# Minibinder variants against the hydrogenase assembly chaperone HypC/HupF

A phenylalanine on a strand of the bacterial hydrogenase assembly chaperone HypC/HupF lay at the heart of this binding site, with a tyrosine, a valine and a histidine of the target nearby. All structures and binding effects described here were predicted by computer, and none was measured in a laboratory.

Target sequence: MCLGIPGRIVEIQPDGRAMGTVDFDGVRRSVCLAYTPEARPGDYVVVHVGFAISTVDPDEAARTLAVIRAIPDALAAELGTA

Starting 65-residue minibinder: SPPAPYKSDEEFNRFVREMVEQYPTRFLKRNLRILKSIRDSSPNRDFVDRIIRATKEVLAERAAQ

Modelled complex:
Amino acid sequence: MCLGIPGRIVEIQPDGRAMGTVDFDGVRRSVCLAYTPEARPGDYVVVHVGFAISTVDPDEAARTLAVIRAIPDALAAELGTA
Amino acid sequence: SPPAPYKSDEEFNRFVREMVEQYPTRFLKRNLRILKSIRDSSPNRDFVDRIIRATKEVLAERAAQ
């Protein structure tokens, strides 16, 4: 079963395209937030292919990241850096 | 219909395509399988379908090159 990657929104760009910088356990990526319009900096989102598909609460995000950290290279694979 | 702040389906679909094009083929193939598996239970099925379509289009273009 494959997991969406939770990340924390660091900032939302003022460019009118609903883009934000999202931190995935120290790795930052540009993410489209158009389908999570309620999300604000500090909130957590689940991301696929550079798009946030849902928000998640911080405790759920922490549990999911702990699972990902326990799998060698999983974060890099999920972010497209492998 | 497209999500705010996008004004048209064409504009949003082009943006989705641009985002998908940033990723290597192996990543796109893997994520296509994931997206298909979550599609029917997604609260934003239209959104997931747009990504699936764009991903298939990019993969098909790369295979033809």
């Amino acid at each position: 079963m494959c997991l969406g990657i939770p990340g924390r929104i660091v900032e939302i760009q003022p460019d009118g395209r609903a883009m934000g910088t999202v931190d995935f356990d120290g790795v930052r990526r540009s993410v489209c937030l158009a389908y999570t319009p309620e999300a604000r900096p500090g909130d957590y989102v689940v991301v696929h292919v550079g798009f946030a598909i849902s928000t998640v609460d911080p405790d759920e995000a922490a549990r999911t990241l702990a699972v990902i950290r326990a799998i060698p290279d999983a974060l890099a694979a999920e972010l497209g850096t492998a | 219909s497209p999500p705010a702040p996008y004004k048209s389906d064409e504009e949003f679909n082009r943006f989705v395509r641009e985002m998908v094009e940033q990723y290597p083929t192996r990543f796109l193939k893997r994520n296509l399988r994931i997206l298909k598996s979550i599609r029917d239970s997604s609260p934003n099925r239209d959104f997931v379908d747009r990504i699936i379509r764009a991903t298939k289009e990019v993969l098909a273009e790369r295979a033809a090159q």

Each trial mutated the reference, meaning the best design up to that point.

## The hydrophobic patch and its rim

Trial 1 changed proline 5 to alanine and phenylalanines 12 and 47 to tryptophan, and predicted affinity went down. Pro5 had rested on target Gly16 and Arg17, and both phenylalanines on target Tyr35. The variant could not be placed reliably, so crowding by the larger rings was only a possibility.

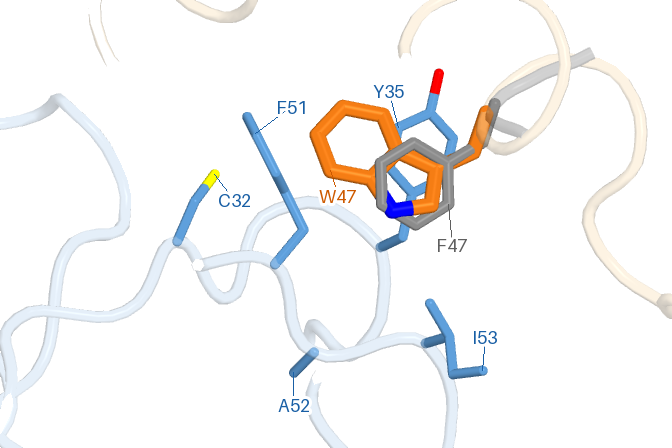
Phenylalanine 47 to tryptophan, overlaid on the reference pose near target Tyr35, Phe51 and Ile53, with the old side chain gray, the new one orange and target residues blue. Only one of the repeated predictions is pictured each time, with dashes for its possible hydrogen bonds; the description keeps to bonds found in a majority of the models.

In trial 2, glutamate 18 to tryptophan, methionine 19 to threonine and phenylalanine 47 to tryptophan made predicted binding inferior to the reference. Binder Met19 and Phe47 had both touched target Phe51. Their replacements may have fitted that ring poorly, but no dependable pose emerged.

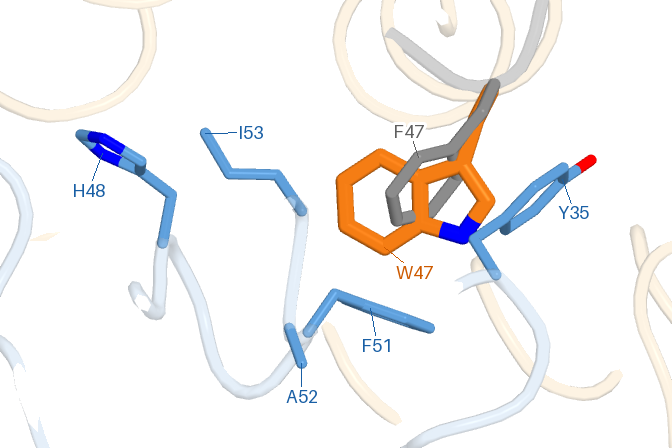
Phenylalanine 47 to tryptophan, overlaid on the reference pose near target Tyr35, His48 and Phe51.

Under trial 3's glutamate 18 to lysine and phenylalanine 27 to leucine, computed affinity moved downward. Glu18 had grazed target Arg17, and Phe27 had covered target Val49, Glu78 and Gly80. Charge repulsion or reduced packing could have contributed, though the variant's placement was uncertain.

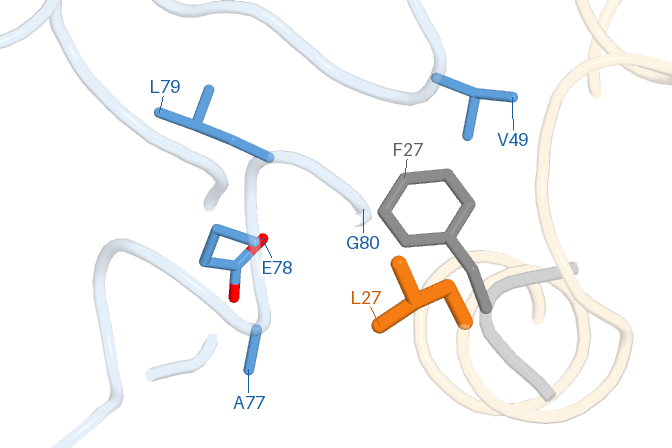
Phenylalanine 27 to leucine beside target Val49, Glu78 and Gly80.

## Around target His48 and Val49

With asparagine 31 to glutamate, in trial 4, the binder was predicted to bind far more tightly. On helix 2, Asn31 had touched only target Val49. Glutamate kept that contact and also lay against target His48, forming a hydrogen bond. Its longer reach and carboxylate plausibly suited the histidine ring. Binder Ile38 gained target Leu3, while Phe27 left target Val49 and Glu78. This variant became the reference.

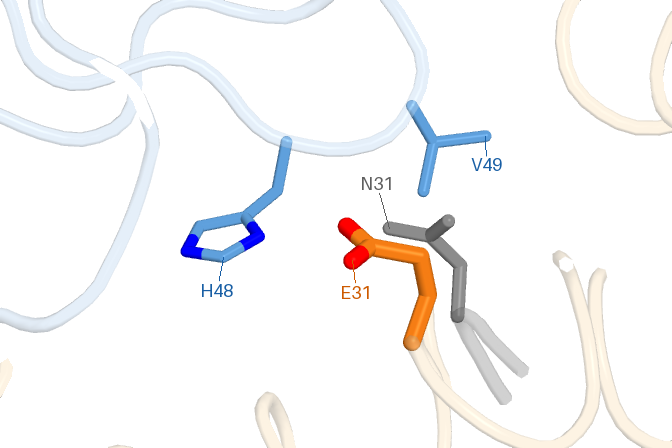
Asparagine 31 to glutamate beside target His48 and Val49.

Trial 5 combined methionine 19 to arginine, tyrosine 23 to methionine and phenylalanine 47 to glutamine, and predicted affinity dropped sharply. Tyr23 had hydrogen-bonded to the backbone of target Gly50, which a methionine side chain cannot do in the same way. Polar replacements beside target Phe51 probably also hurt, although no trustworthy pose was available.

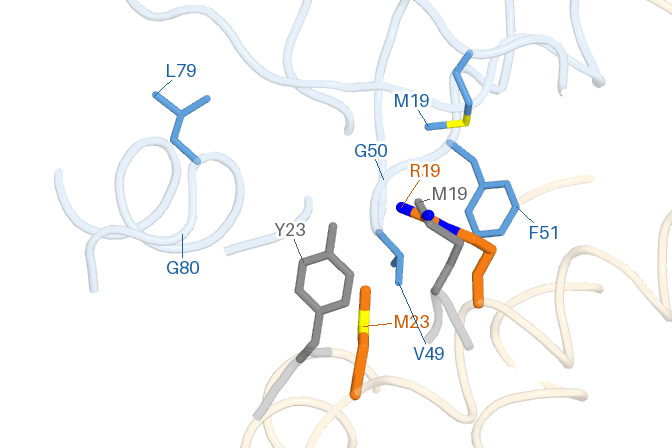
Methionine 19 to arginine and tyrosine 23 to methionine near target Val49, Gly50 and Phe51.

In trial 6, glutamate 31 to arginine, isoleucine 34 to leucine and asparagine 44 to glutamine left modelled binding poorer than the reference. Arg31 formed a salt bridge with target Glu78, Leu34 met target His48, and Gln44 bonded to the backbone of target Tyr35. These gains may not have repaid the lost hydrogen bond between position 31 and target His48.

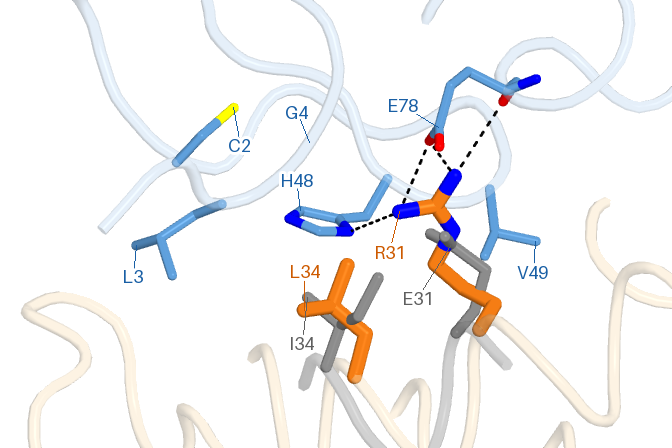
Glutamate 31 to arginine and isoleucine 34 to leucine near target His48, Val49 and Glu78.

## Helix 3 and the N-terminal loop

Under trial 7's alanine 4 to phenylalanine, aspartate 46 to leucine and phenylalanine 47 to leucine, predicted affinity moved upward. Leu47 kept the contacts with target Tyr35, Phe51 and Ile53, while positions 4 and 46 remained marginal. Binder Asn44 gained hydrogen bonds to the backbone of target Tyr35 and Ile53, perhaps because the smaller Leu47 let the loop settle. All three mutations were carried forward.

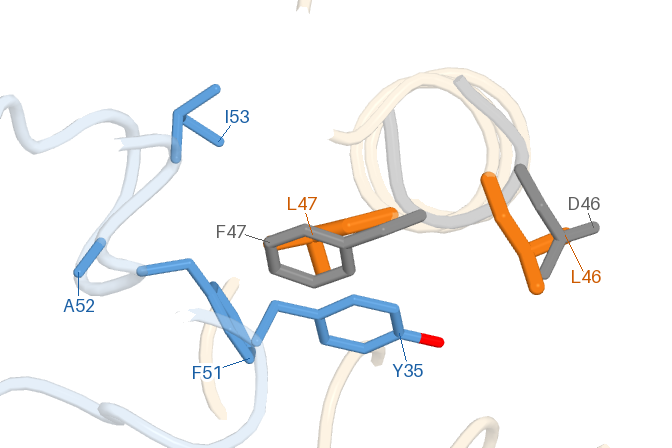
Phenylalanine 47 to leucine and aspartate 46 to leucine near target Tyr35, Phe51 and Ile53.

With phenylalanine 4 returned to alanine in trial 8, the binder was expected to bind much like the reference. Either side chain only brushed target Ala18 and Ala34, suggesting that the preceding gain came from helix 3. Phe4 stayed.

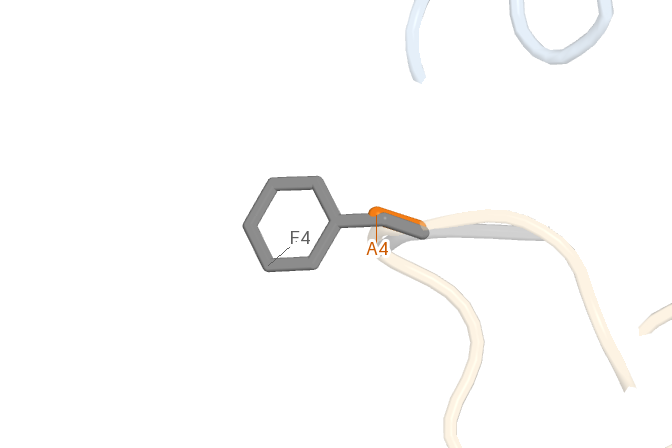
Phenylalanine 4 to alanine, with no target residue close enough to draw.

Trial 9 changed isoleucine 51 to leucine, and computed affinity stayed flat. Both isomers sat against target Val49 and Phe51, so this spot apparently accepted either branching pattern, although binder Ile38 lost target Leu3. The reference kept isoleucine.

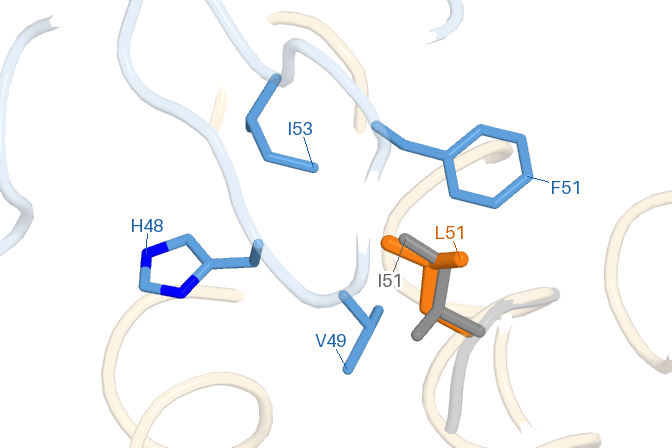
Isoleucine 51 to leucine beside target Val49 and Phe51.

## Helices 1 and 2 and the flanking loops

In trial 10, phenylalanine 15 to tyrosine and leucine 35 to aspartate made predicted binding far inferior to the reference. Tyr15 retained target Met19, Cys32 and Phe51 but lost target Arg17. Asp35 exchanged packing against target His48 for a hydrogen bond, and binder Glu31 lost target Val49. Burying polar groups likely cost more than the new bonding returned.

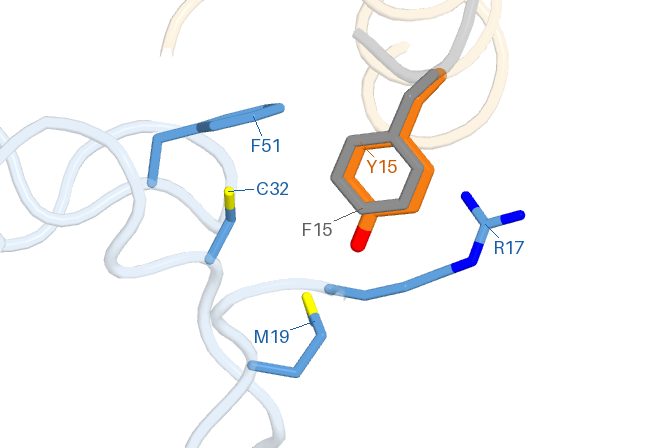
Phenylalanine 15 to tyrosine among target Arg17, Met19, Cys32 and Phe51.

Under trial 11's phenylalanine 15 to isoleucine, modelled affinity hardly moved. Isoleucine gave up target Met19 and Cys32 and only skimmed target Arg17 and Phe51. The binder's N-terminal loop rearranged its contacts, but that did not clearly explain the tolerance. Phe15 was retained.

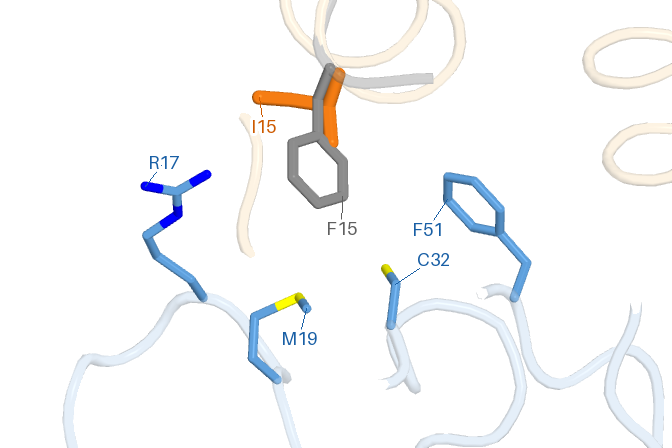
Phenylalanine 15 to isoleucine among target Arg17, Met19, Cys32 and Phe51.

With leucine 28 to phenylalanine, leucine 35 to isoleucine and proline 43 to glycine, trial 12 was predicted to bind far more loosely. Ile35 still met target His48, but Phe28 made no lasting contact, Gly43 lost proline's hold on target Ser54, and Ile38 left target Leu3. A more flexible loop was one possible cause.

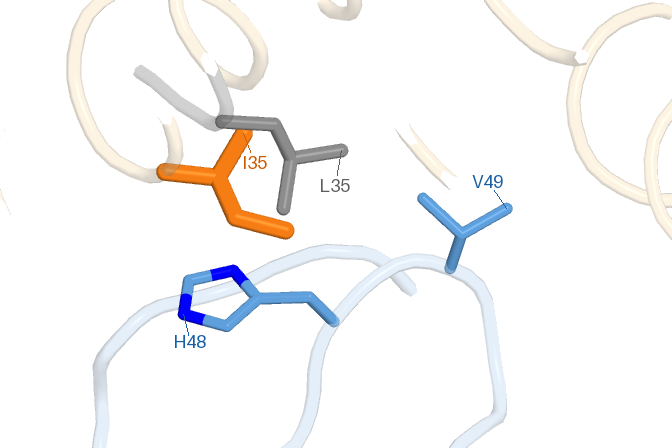
Leucine 35 to isoleucine beside target His48 and Val49.

Trial 13 changed proline 3 to glycine, tyrosine 6 to isoleucine and asparagine 44 to histidine, and predicted affinity fell. Position 3 released target Ala34 and Tyr35, and position 6 lost its bond to the backbone of target Arg17. His44 kept the backbone bond to target Tyr35 but not to target Ile53. Both loops seemed less firmly anchored.

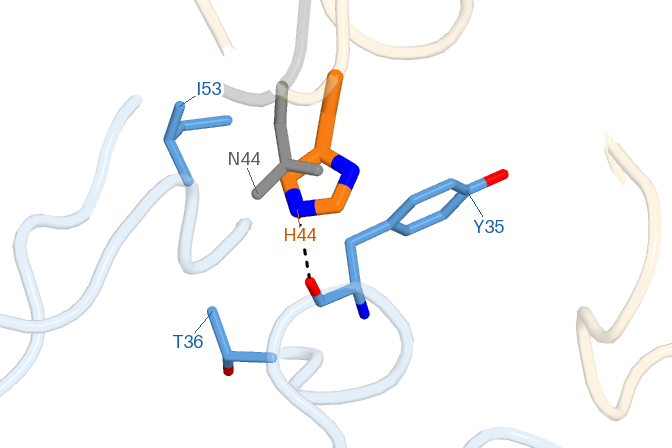
Asparagine 44 to histidine near target Tyr35, Thr36 and Ile53.

## Along target His48 to Phe51

In trial 14, methionine 19 to glutamate left computed binding on par with the reference. The side chain lost target Gly50 but still lay against target Phe51, possibly through its methylene groups with the charge facing solvent. It was not adopted.

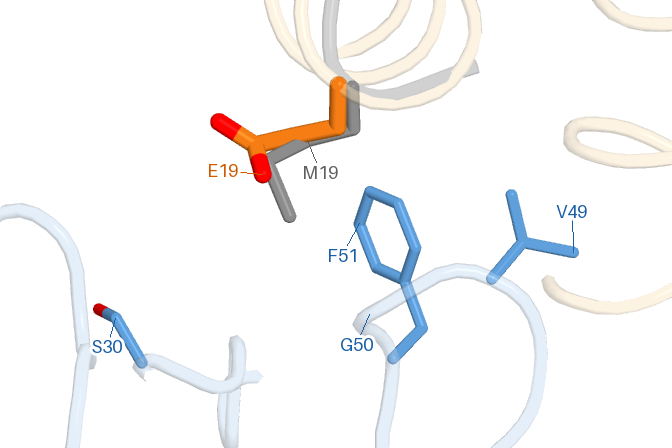
Methionine 19 to glutamate beside target Gly50 and Phe51.

Under trial 15's tyrosine 23 to phenylalanine, alanine 54 to isoleucine and threonine 55 to alanine, predicted affinity held roughly steady. Phe23 kept target Val49 but lacked the hydroxyl that had bonded to target Gly50, suggesting that bond was dispensable. Binder positions 54 and 55 made no stable target contact before or after. The reference was unchanged.

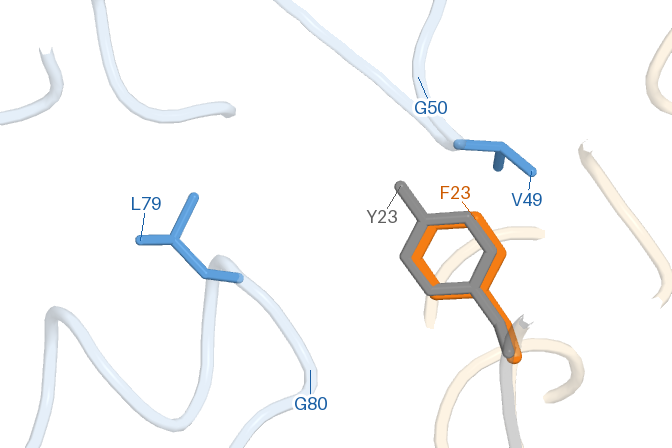
Tyrosine 23 to phenylalanine near target Val49 and Gly50.

With glutamate 31 returned to asparagine in trial 16, modelled binding was far looser. Asn31 still hydrogen-bonded to target His48 but lost target Val49, and binder Tyr23 lost its bond to target Gly50. A hydrogen bond alone therefore seemed insufficient, and glutamate's charge or length probably mattered.

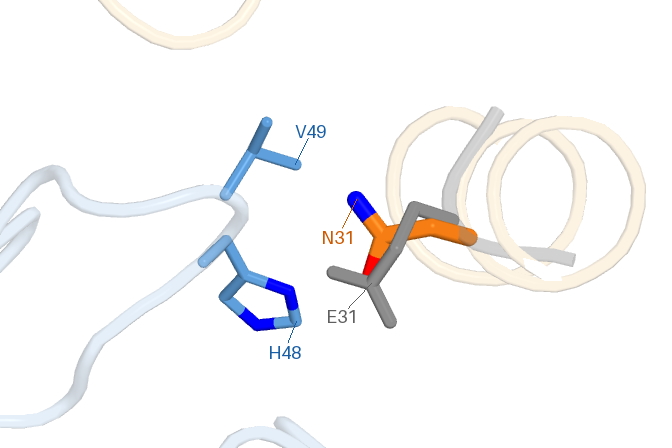
Glutamate 31 to asparagine beside target His48 and Val49.

Trial 17 combined methionine 19 to glutamate, isoleucine 38 to alanine and serine 42 to proline, and computed affinity declined. Glu19 alone had been neutral, which pointed toward the other mutations. Ala38 scarcely reached target Leu3, Pro42 lost serine's faint contact with target Ile53, and binder Tyr6 lost its bond to target Arg17.

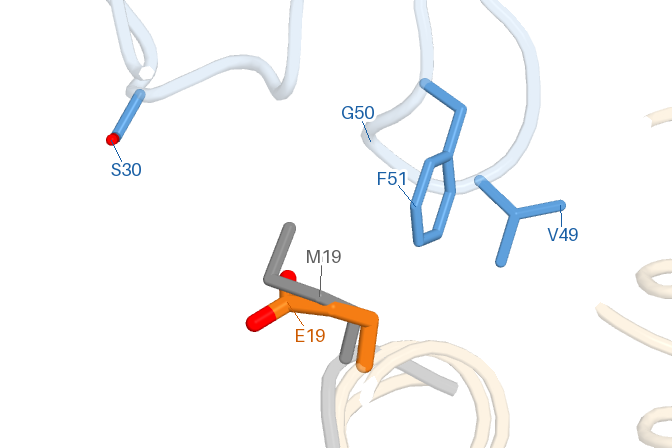
Methionine 19 to glutamate near target Ser30, Val49, Gly50 and Phe51.

## Helix 3 beside target Tyr35

In trial 18, leucine 46 to aspartate and threonine 55 to isoleucine made predicted binding superior to the reference. Where leucine had only grazed target Tyr35, Asp46 packed against it and formed a hydrogen bond, as a carboxylate can with a tyrosine hydroxyl. Ile55 came lightly into contact with target Val49. Either mutation could have contributed, and both were kept.

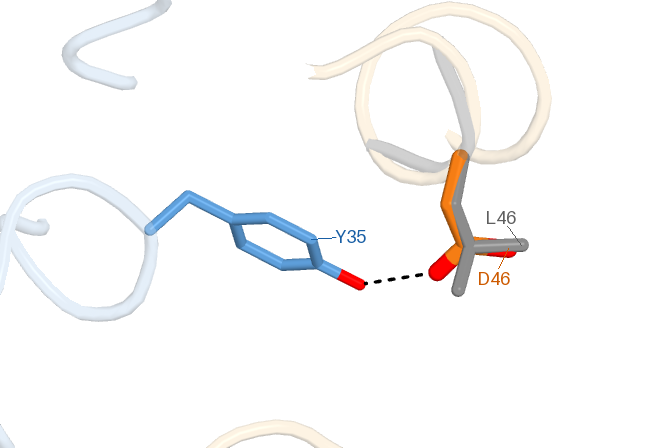
Leucine 46 to aspartate beside target Tyr35.

## The whole interface

Trial 18 gave the best design, predicted with a confident interface to bind far better than the start. Its net mutations were alanine 4 to phenylalanine, asparagine 31 to glutamate, phenylalanine 47 to leucine and threonine 55 to isoleucine.

Final sequence: SPPFPYKSDEEFNRFVREMVEQYPTRFLKRELRILKSIRDSSPNRDLVDRIIRAIKEVLAERAAQ

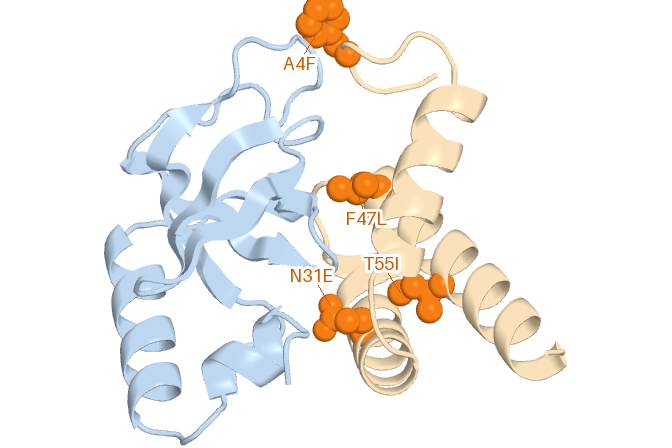
The final complex, with the target pale blue, the binder pale orange and side chains differing from the start as orange spheres.

The predictions most clearly favored glutamate at binder position 31, reaching both target His48 and Val49. Around target Phe51 they favored hydrophobic packing, with leucine at binder position 47 and isoleucine or leucine at 51. Beside target Tyr35, the best design used the hydrogen-bonding side chains Asn44 and Asp46. Binder positions 4, 15, 19 and 23 each tolerated some change.

The clearest thing to avoid was asparagine at 31. Other warnings came only from combined mutations: arginine at 31, tryptophan or glutamine at 47, aspartate at 35, alanine at 38, and glycine in place of the loop prolines that touched the target.